# Side-chain replacements in a minibinder against a Lysobacter CdiI protein

The chemical problem at this site is how to cover a surface that mixes charge with hydrophobic patches. The target, a CdiI immunity protein domain-containing protein from an unclassified Lysobacter, presents mostly helices, with carboxylates and histidines beside methionine and phenylalanine. A binder must cover the greasy parts without stranding polar groups.

Target sequence: MNDIKYPHMRRELIDDLWALFEPTRAADKFALRSTALEHLIHFLYDDTSLGSDADAAIGWFLRSHAEAEAITVLVKSFDRFFSLYGLEPDSEGYFEPPEWLEVEGNGLLALSLLRDGASKGNGS

Starting 91-residue minibinder: MAKKEETPEEKYLERKIKRFKRFLKKVKKVMKDGDDVSLRKLEKYLAHLEYYKGFFAEHLKPISEESKKVLVEFREYVRKKKEEEEEEEEE

Folding the sequences together gives this model.
Amino acid sequence: MNDIKYPHMRRELIDDLWALFEPTRAADKFALRSTALEHLIHFLYDDTSLGSDADAAIGWFLRSHAEAEAITVLVKSFDRFFSLYGLEPDSEGYFEPPEWLEVEGNGLLALSLLRDGASKGNGS
Amino acid sequence: MAKKEETPEEKYLERKIKRFKRFLKKVKKVMKDGDDVSLRKLEKYLAHLEYYKGFFAEHLKPISEESKKVLVEFREYVRKKKEEEEEEEEE
Repeated sequence: MNDIKYPHMRRELIDDLWALFEPTRAADKFALRSTALEHLIHFLYDDTSLGSDADAAIGWFLRSHAEAEAITVLVKSFDRFFSLYGLEPDSEGYFEPPEWLEVEGNGLLALSLLRDGASKGNGS
Repeated sequence: MAKKEETPEEKYLERKIKRFKRFLKKVKKVMKDGDDVSLRKLEKYLAHLEYYKGFFAEHLKPISEESKKVLVEFREYVRKKKEEEEEEEEE
């Protein structure tokens, strides 16, 4: 069983993904989504190397290449989305384009892998 | 490695602390300068402050008393702006 070195960083990654992609029912849904997006962006691109090299986090707070690949795919979909719509949501309309649906699907897949702790055993 | 390096977790926390301090300055300026920021943006800023309060309590010591004072002041600032917009809509 592989022990990760920095479980608190893994916990933030999971929490940031959850906050953005599993929406709350709070009255200020837009403010919460915008905030969640900003914190995930900072975690991916500023606080860690996930935005440029998710494989480097394997053993630190990712458990497998499958998790790193899911994060890489998510980051690529974010890069495309931001090139089209910018980094700052102005309204709920920001989250409506089809490119956001791609980000959302990738984010939910990454969240599912991280919460299950499912590093698939690589059959050799 | 024999070299003493900050761990990835230490670097990550340092970056969050720096970002929080810069954000506090921004919030103070918004309150001082007045009415050029929309209610939606103010509510977003309040959500950020609440996030940082929770994050630091979980990972580090609770935020400073000065920072708590800013949060309390900003909650009231946003509340007043919300009331002002509701009164304008009612005529």

All structures and binding outcomes here were computed, with no measurements behind them. Each mutant was compared with the parent, meaning the best design so far. Replacements are always in the binder, whose first two helices faced the target.

## p.Lys44Ala/p.Tyr51Lys

The predicted effect of this pair on binding was detrimental. On helix 2, Lys44 had formed a salt bridge with target Glu38, while Tyr51 hydrogen-bonded to target Glu12 and lay against His39. Ala44 only touched target Thr35, Lys51 grazed the surface, and the pose shifted. Either loss could have been responsible.

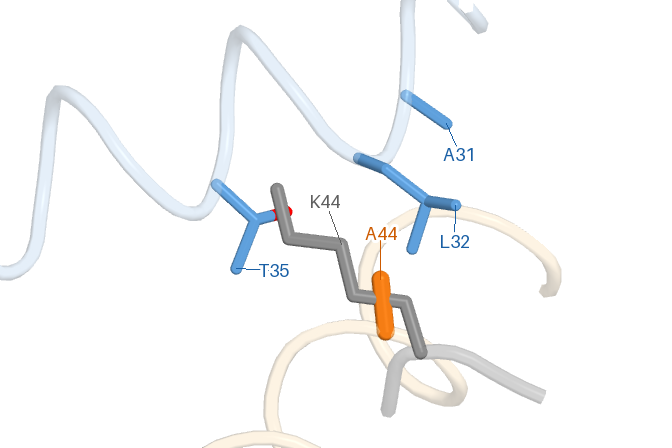
p.Lys44Ala near target Ala31, Leu32 and Thr35, with the old binder overlaid on the new pose (old side chain gray, new orange, target blue). Dashes in these pictures mark polar contacts in a single prediction; the description keeps to bonds found in a majority of the models.

## p.Arg19Phe/p.Lys44Gln

This mutant sharply reduced predicted binding and had no reliable pose. Arg19, on helix 1, had hydrogen-bonded to target His42 and paired with Asp47. Neither phenylalanine nor glutamine is charged, so two salt bridges became impossible at once.

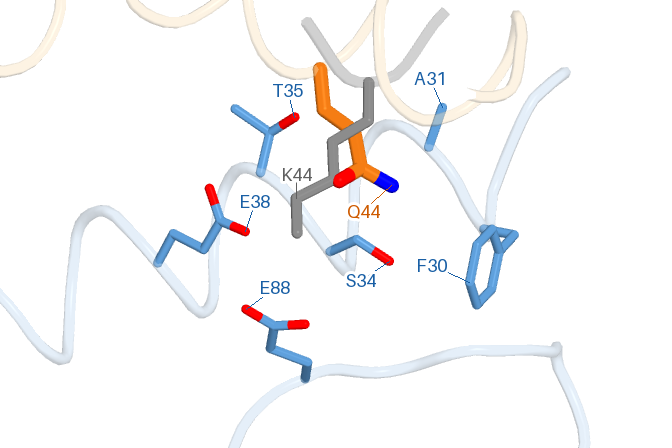
p.Lys44Gln near target Ser34, Thr35 and Glu38.

## p.Glu9Thr/p.Arg15Tyr

Predicted affinity fell far below the parent's. Early in helix 1, Glu9 had rested on target Tyr6 and Met9, and Arg15 had hydrogen-bonded to the backbone of target Asp47. The mutant could not be placed confidently; tyrosine may be a poor substitute for a flexible cation beside an acid.

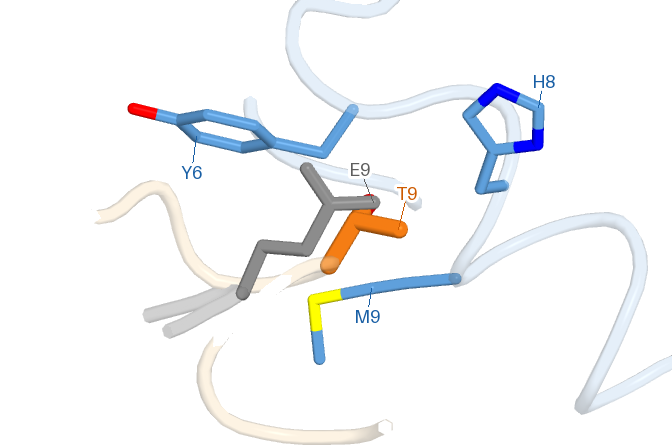
p.Glu9Thr near target Tyr6, His8 and Met9.

## p.Glu9Arg/p.Tyr52Asp

This was a large predicted regression, again without a dependable pose. It reversed the charge beside target Tyr6 and swapped a helix 2 ring, which had lain against target His39, for a short acid. The two effects could not be separated.

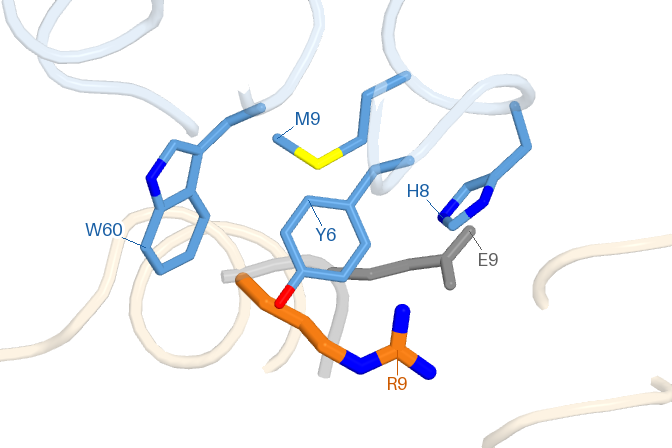
p.Glu9Arg near target Tyr6, Met9 and Trp60.

## p.Arg40Lys/p.Tyr51Gln

These replacements undermined the modelled interaction. Arg40, on helix 2, had leaned on target Phe30, whereas lysine found no lasting partner. Gln51 hydrogen-bonded to target His39 in place of Glu12, and binder Glu58 lost its salt bridge to target Arg11. Conserving charge and hydrogen-bonding ability was apparently not enough.

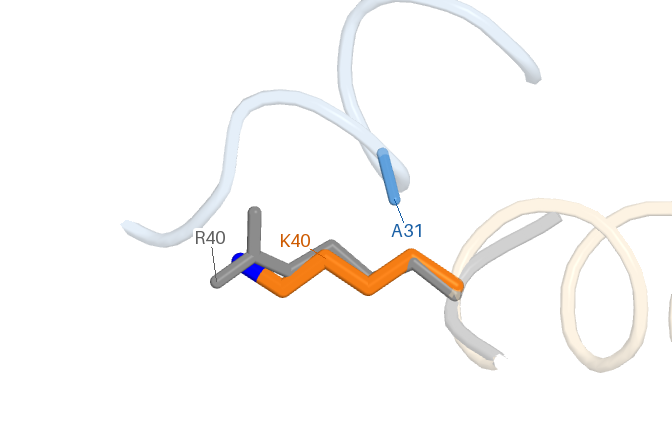
p.Arg40Lys near target Ala31, with the old binder overlaid on the new pose.

## p.Glu9Ala/p.Arg19Ile/p.Glu43Gln

The computed effect on binding was strongly detrimental, leaving the pose uncertain. Glu43, on helix 2, had only brushed target Ala31. Shortening Glu9 and removing Arg19's charge beside target Asp47 were therefore likelier causes.

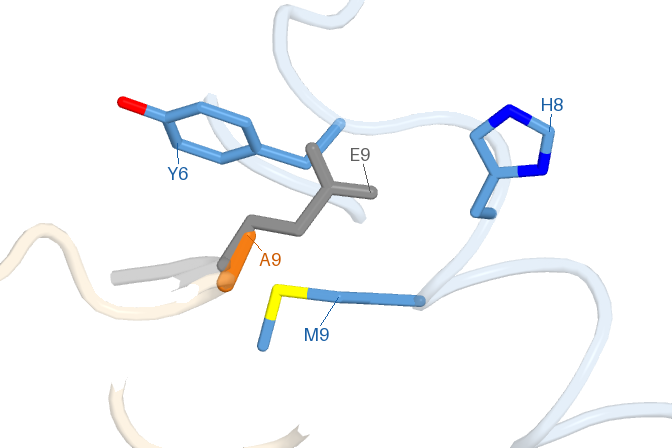
p.Glu9Ala near target Tyr6, His8 and Met9, overlaid on the parent's pose.

## p.Tyr12Thr/p.Lys16Pro

This mutant greatly reduced predicted binding, and no convincing complex emerged. Tyr12 had spanned target Met9, Glu12, Phe43 and Asp47, while Lys16 bridged both acids. Threonine is too small to cover that patch, and proline, besides removing the charge, probably disrupted helix 1.

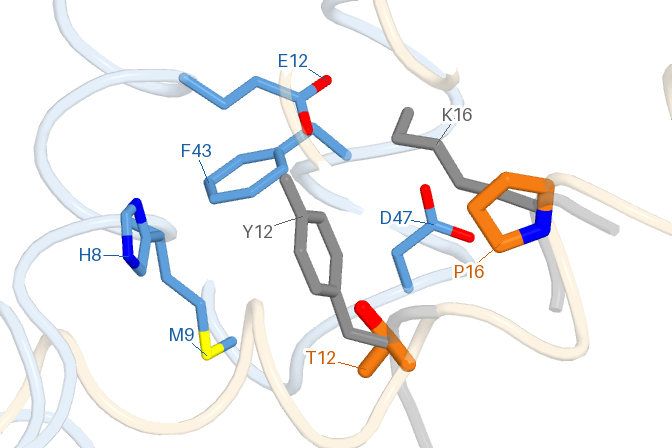
p.Tyr12Thr/p.Lys16Pro near target Met9, Glu12, Phe43 and Asp47, overlaid on the parent's pose.

## p.Arg19Glu/p.Glu43Asn/p.Lys44Trp

Modelled affinity decreased steeply, with no trustworthy pose. Glu19 put an acid where arginine had paired with target Asp47, inviting repulsion, and Trp44 could not replace the salt bridge to target Glu38. Position 43 had little contact to lose.

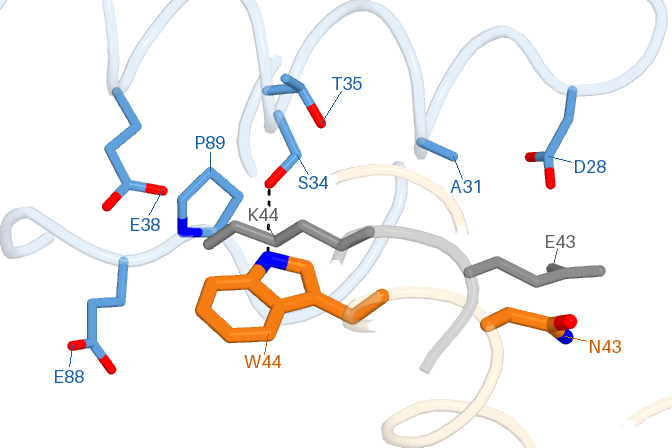
p.Glu43Asn/p.Lys44Trp near target Asp28, Ala31, Thr35 and Glu38.

## p.Glu9Asp/p.Arg15Trp/p.Lys41Tyr

The prediction was a severe regression with an unresolved pose. Lys41, on helix 2, had no persistent partner. Suspicion therefore fell on the shorter acid beside target Tyr6 and the bulky indole replacing Arg15 at target Asp47.

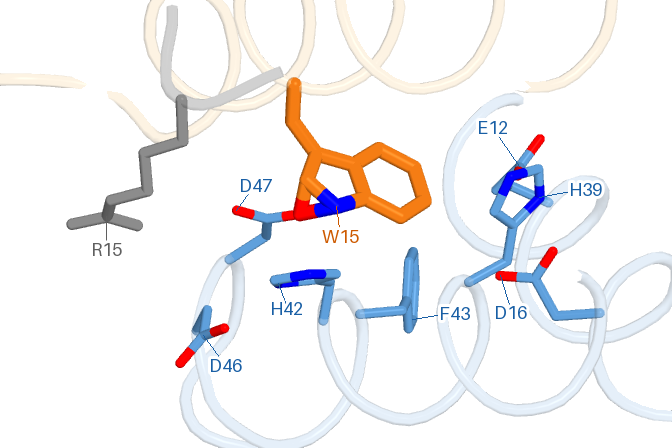
p.Arg15Trp near target Phe43, Asp46 and Asp47.

## p.Thr7Met/p.Arg19Gln

This pair badly undermined the predicted interaction, and the binder had no clear placement. Thr7, in the loop before helix 1, had scarcely reached target Tyr6. That pointed toward Arg19: glutamine can hydrogen-bond but cannot form its salt bridge with target Asp47.

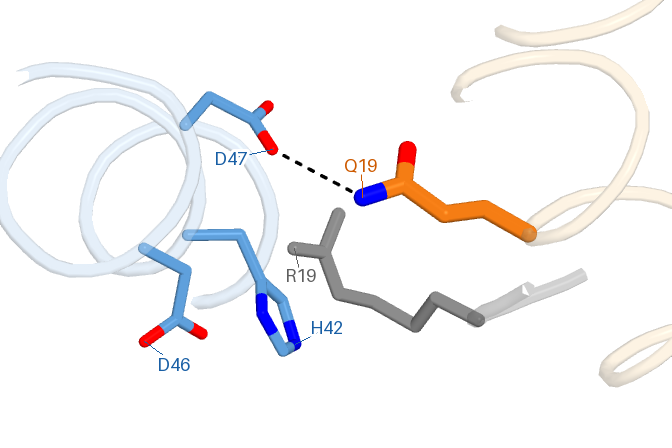
p.Arg19Gln near target His42, Asp46 and Asp47.

## p.Glu14Tyr/p.His48Asp

The predicted effect on binding was favorable, and this mutant became the parent. His48, on helix 2, had hydrogen-bonded to target Glu38 and His39. Asp48 bonded to target Thr35 and His39 instead, despite lying near Glu38's like charge. A compact acceptor may suit that spot, although Tyr14, on helix 1 and making no stable target contact, could have contributed indirectly.

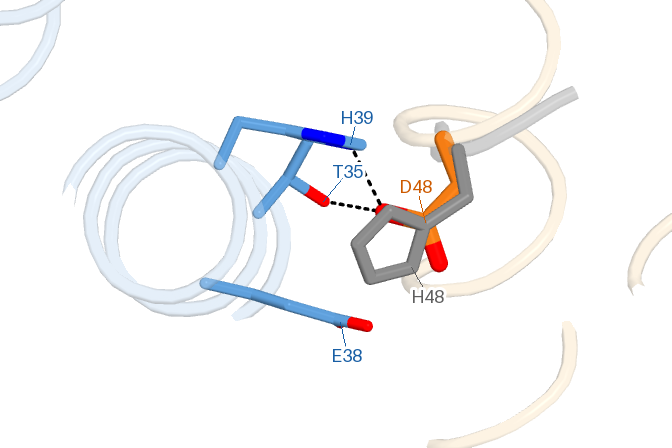
p.His48Asp near target Thr35, Glu38 and His39.

## p.Lys41Phe/p.Lys44Ala

This mutant reduced predicted binding. Phe41 gained packing against target Phe30 and Ala31, and Ala44 met target Ala31 and Leu32. However, the salt bridge to target Glu38 disappeared, as did Arg19's hydrogen bond to target His42. The added hydrophobic contact seemingly did not repay the polar losses.

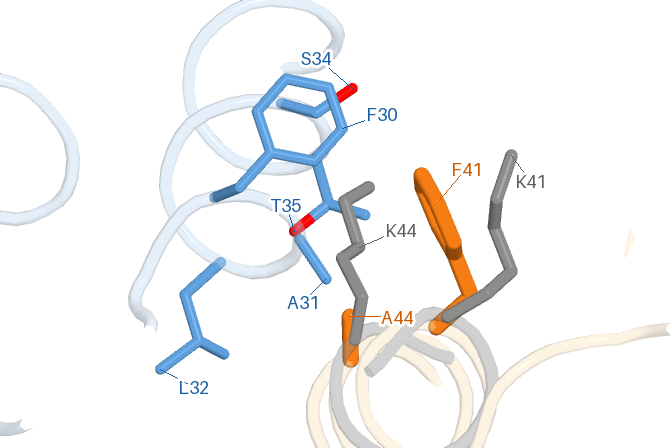
p.Lys41Phe/p.Lys44Ala near target Phe30, Ala31 and Leu32, with the old binder overlaid on the new pose.

## p.Glu9Leu/p.Ala47Tyr

Computed affinity dropped far below the parent's. Leu9 reached target Met9 as well as Tyr6. On helix 2, Tyr47 spread over target Ala31, Leu32 and Thr35, where alanine had touched only Thr35. Neighboring binder Asp48 lost its hydrogen bond to that threonine, perhaps through crowding, but the contacts did not explain so large a drop.

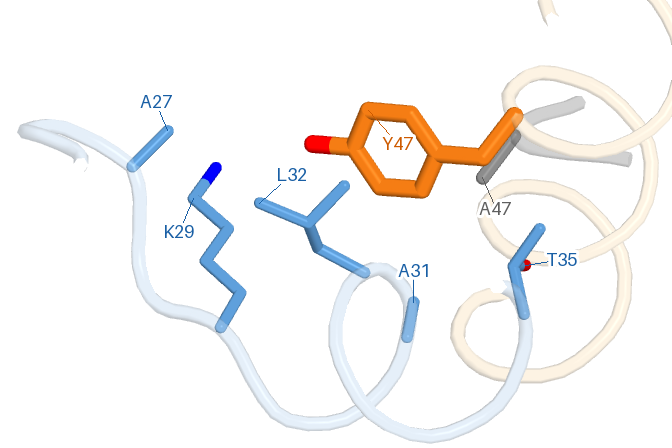
p.Ala47Tyr near target Ala31, Leu32 and Thr35.

## p.Arg19Asp/p.Lys44His

This was a major predicted regression, with no credible pose. Asp19 brought negative charge toward target Asp47, while the shorter, mostly neutral His44 was a poor stand-in for lysine at target Glu38.

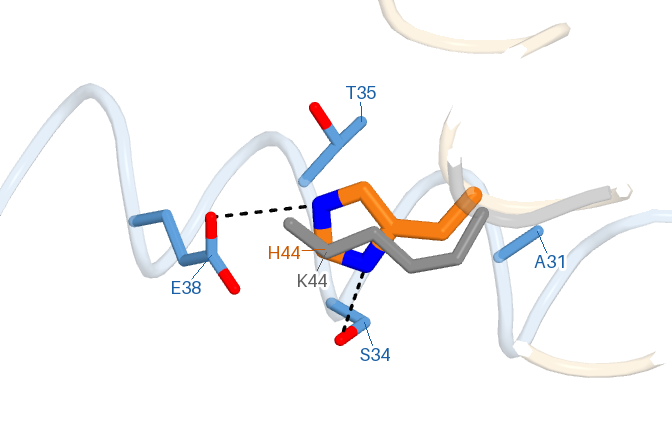
p.Lys44His near target Ser34, Thr35 and Glu38.

## p.Tyr12Trp/p.Tyr52Gln/p.Glu76Ala

These replacements reinforced the modelled interaction, and all three were carried forward. Trp12 retained packing on target Met9, Glu12 and Phe43 and extended to His8 and Asp47. Gln52 still lay against target His39, and position 76, on helix 3, stayed out of contact.

Binder Tyr51 gained a hydrogen bond to target Asp16, although Lys16 lost its bridge to target Asp47 and Arg19 its bond to target His42. The indole's broader coverage was a plausible, though not isolated, source of the gain.

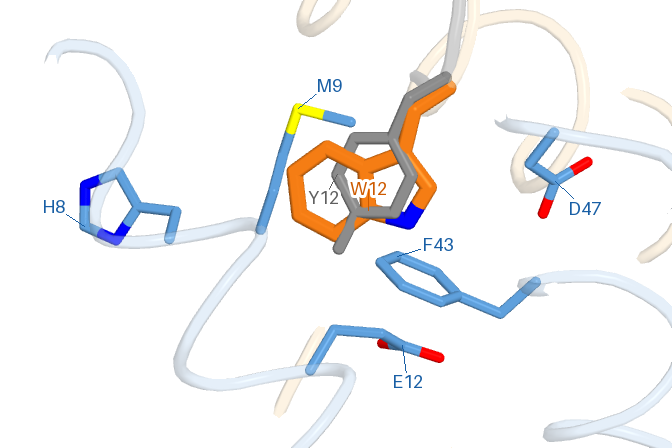
p.Tyr12Trp near target His8, Met9, Glu12, Phe43 and Asp47.

## p.Arg15Phe/p.Tyr51Leu/p.Gln52Leu

The predicted effect was heavily detrimental. Phe15 still touched target Asp47 but lost arginine's hydrogen bond to the Asp46 backbone. Tyr51 had bonded to target Asp16 and covered Ala19, Thr35, Ala36 and His39; leucine kept only His39, which Leu52 also touched. These positions probably needed reach and hydrogen-bond donors more than hydrophobicity.

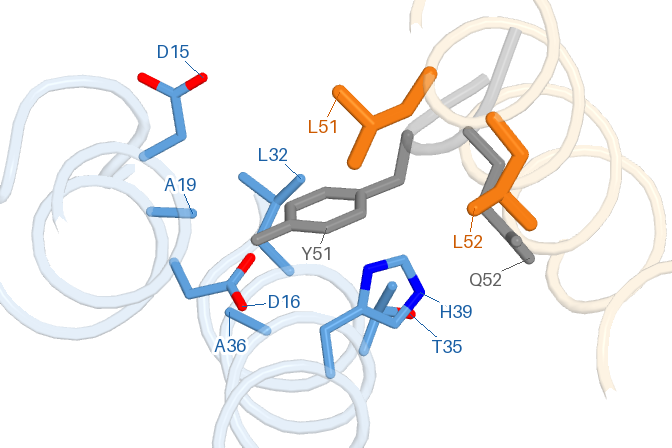
p.Tyr51Leu/p.Gln52Leu near target Asp16, Ala19, Thr35 and His39.

## p.His59Met/p.Leu60Gly

This mutant improved predicted binding and became the parent. At the end of helix 2, Met59 made less contact with target His8 than histidine had, and loop position 60 had no steady partner either way. Elsewhere, binder Tyr51 reached target Leu32 and Phe55 settled against target Glu12. Glycine may have let the helix reseat; the local contacts offered no explanation.

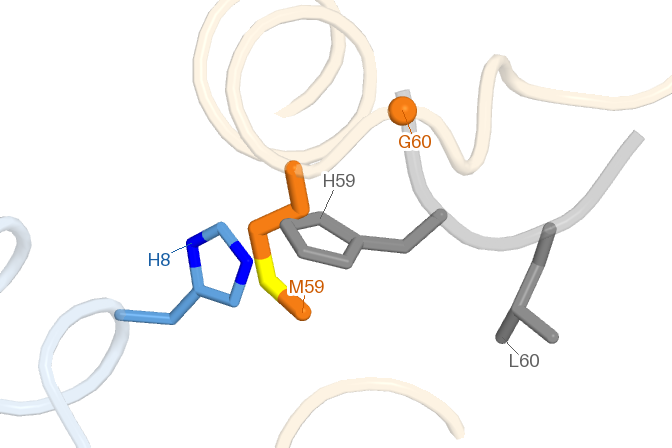
p.His59Met near target His8, with the old binder overlaid on the new pose.

## p.Lys11Leu/p.Phe55Tyr

Predicted affinity decreased sharply. Position 11, on helix 1, had no lasting target contact before or after. On helix 2, Tyr55 left target Glu12 to lie on Arg11 and hydrogen-bond to the His8 backbone. Meanwhile binder Tyr51 lost target Asp16 and Ala19, suggesting that the new bond came at the expense of a more useful arrangement.

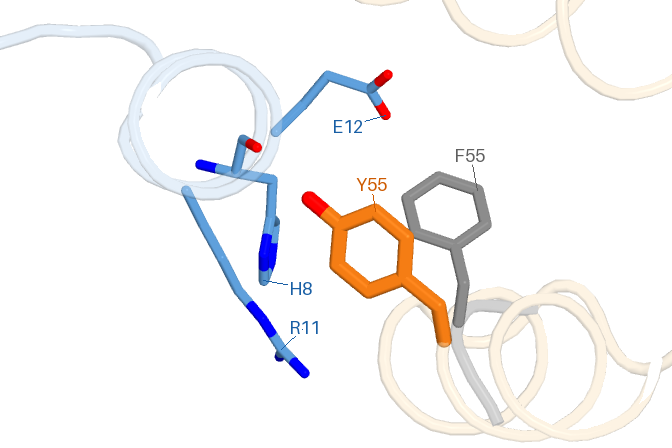
p.Phe55Tyr near target His8, Arg11 and Glu12, with the old binder overlaid on the new pose.

## p.Pro8Ile/p.Trp12Arg

The model gave a large regression from the parent. Ile8 kept proline's contacts with target Tyr6, Met9 and Trp60 at the start of helix 1. Arg12 formed salt bridges with target Glu12 and Asp47 but lost His8, and binder Arg15 lost its bond to the target Asp46 backbone. Extra ion pairs apparently could not replace a broad ring, though Ile8 may have shared the blame.

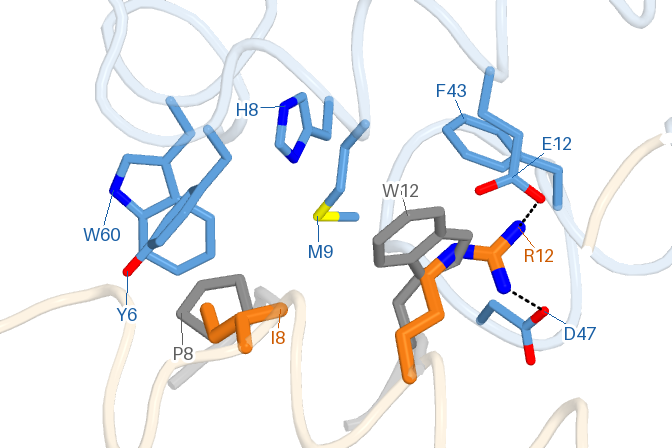
p.Pro8Ile/p.Trp12Arg near target Tyr6, Met9, Glu12, Phe43 and Asp47.

## What this target wants from a binder

The best design carried p.Tyr12Trp/p.Glu14Tyr/p.His48Asp/p.Tyr52Gln/p.His59Met/p.Leu60Gly/p.Glu76Ala. It was predicted to bind far better than the start, with a confidently modelled interface.

Final sequence: MAKKEETPEEKWLYRKIKRFKRFLKKVKKVMKDGDDVSLRKLEKYLADLEYQKGFFAEMGKPISEESKKVLVEFRAYVRKKKEEEEEEEEE

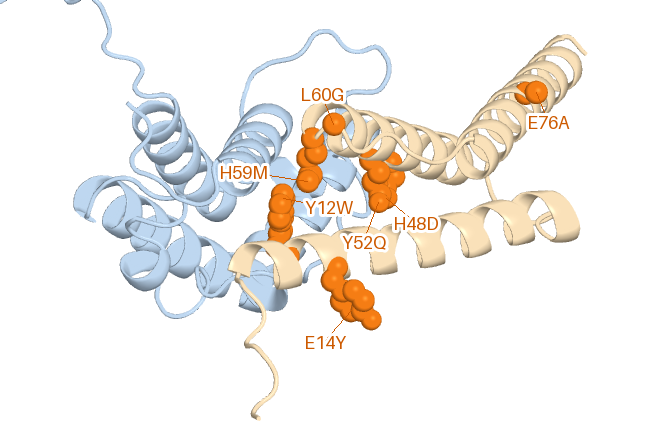
The final complex, with the target pale blue, the binder pale orange and side chains differing from the start as orange spheres.

Every mutant combined replacements, so single-position preferences remain inferences. On helix 1, the predictions favored a large aromatic, Trp12, over target Met9 and Phe43, with Pro8 and Glu9 retained against target Tyr6. Beside it they favored long cations: Arg15 at the target Asp46 backbone, Lys16 at target Glu12 and Arg19 at target Asp47. Every mutant lacking Arg19 lost its pose.

On helix 2, they favored Tyr51, which both covered the patch around target Ala36 and bonded to Asp16. They also favored a small residue at 47, Asp48 and Gln52 at target His39, Phe55 against target Glu12, and keeping Lys44, although its salt bridge was absent from the final model.

The predictions argued against proline within helix 1, stripping out cations that face the target's acids, and giving up the rings at 12 and 51. New hydrophobic contacts or hydrogen bonds tended not to pay when they displaced existing polar ones.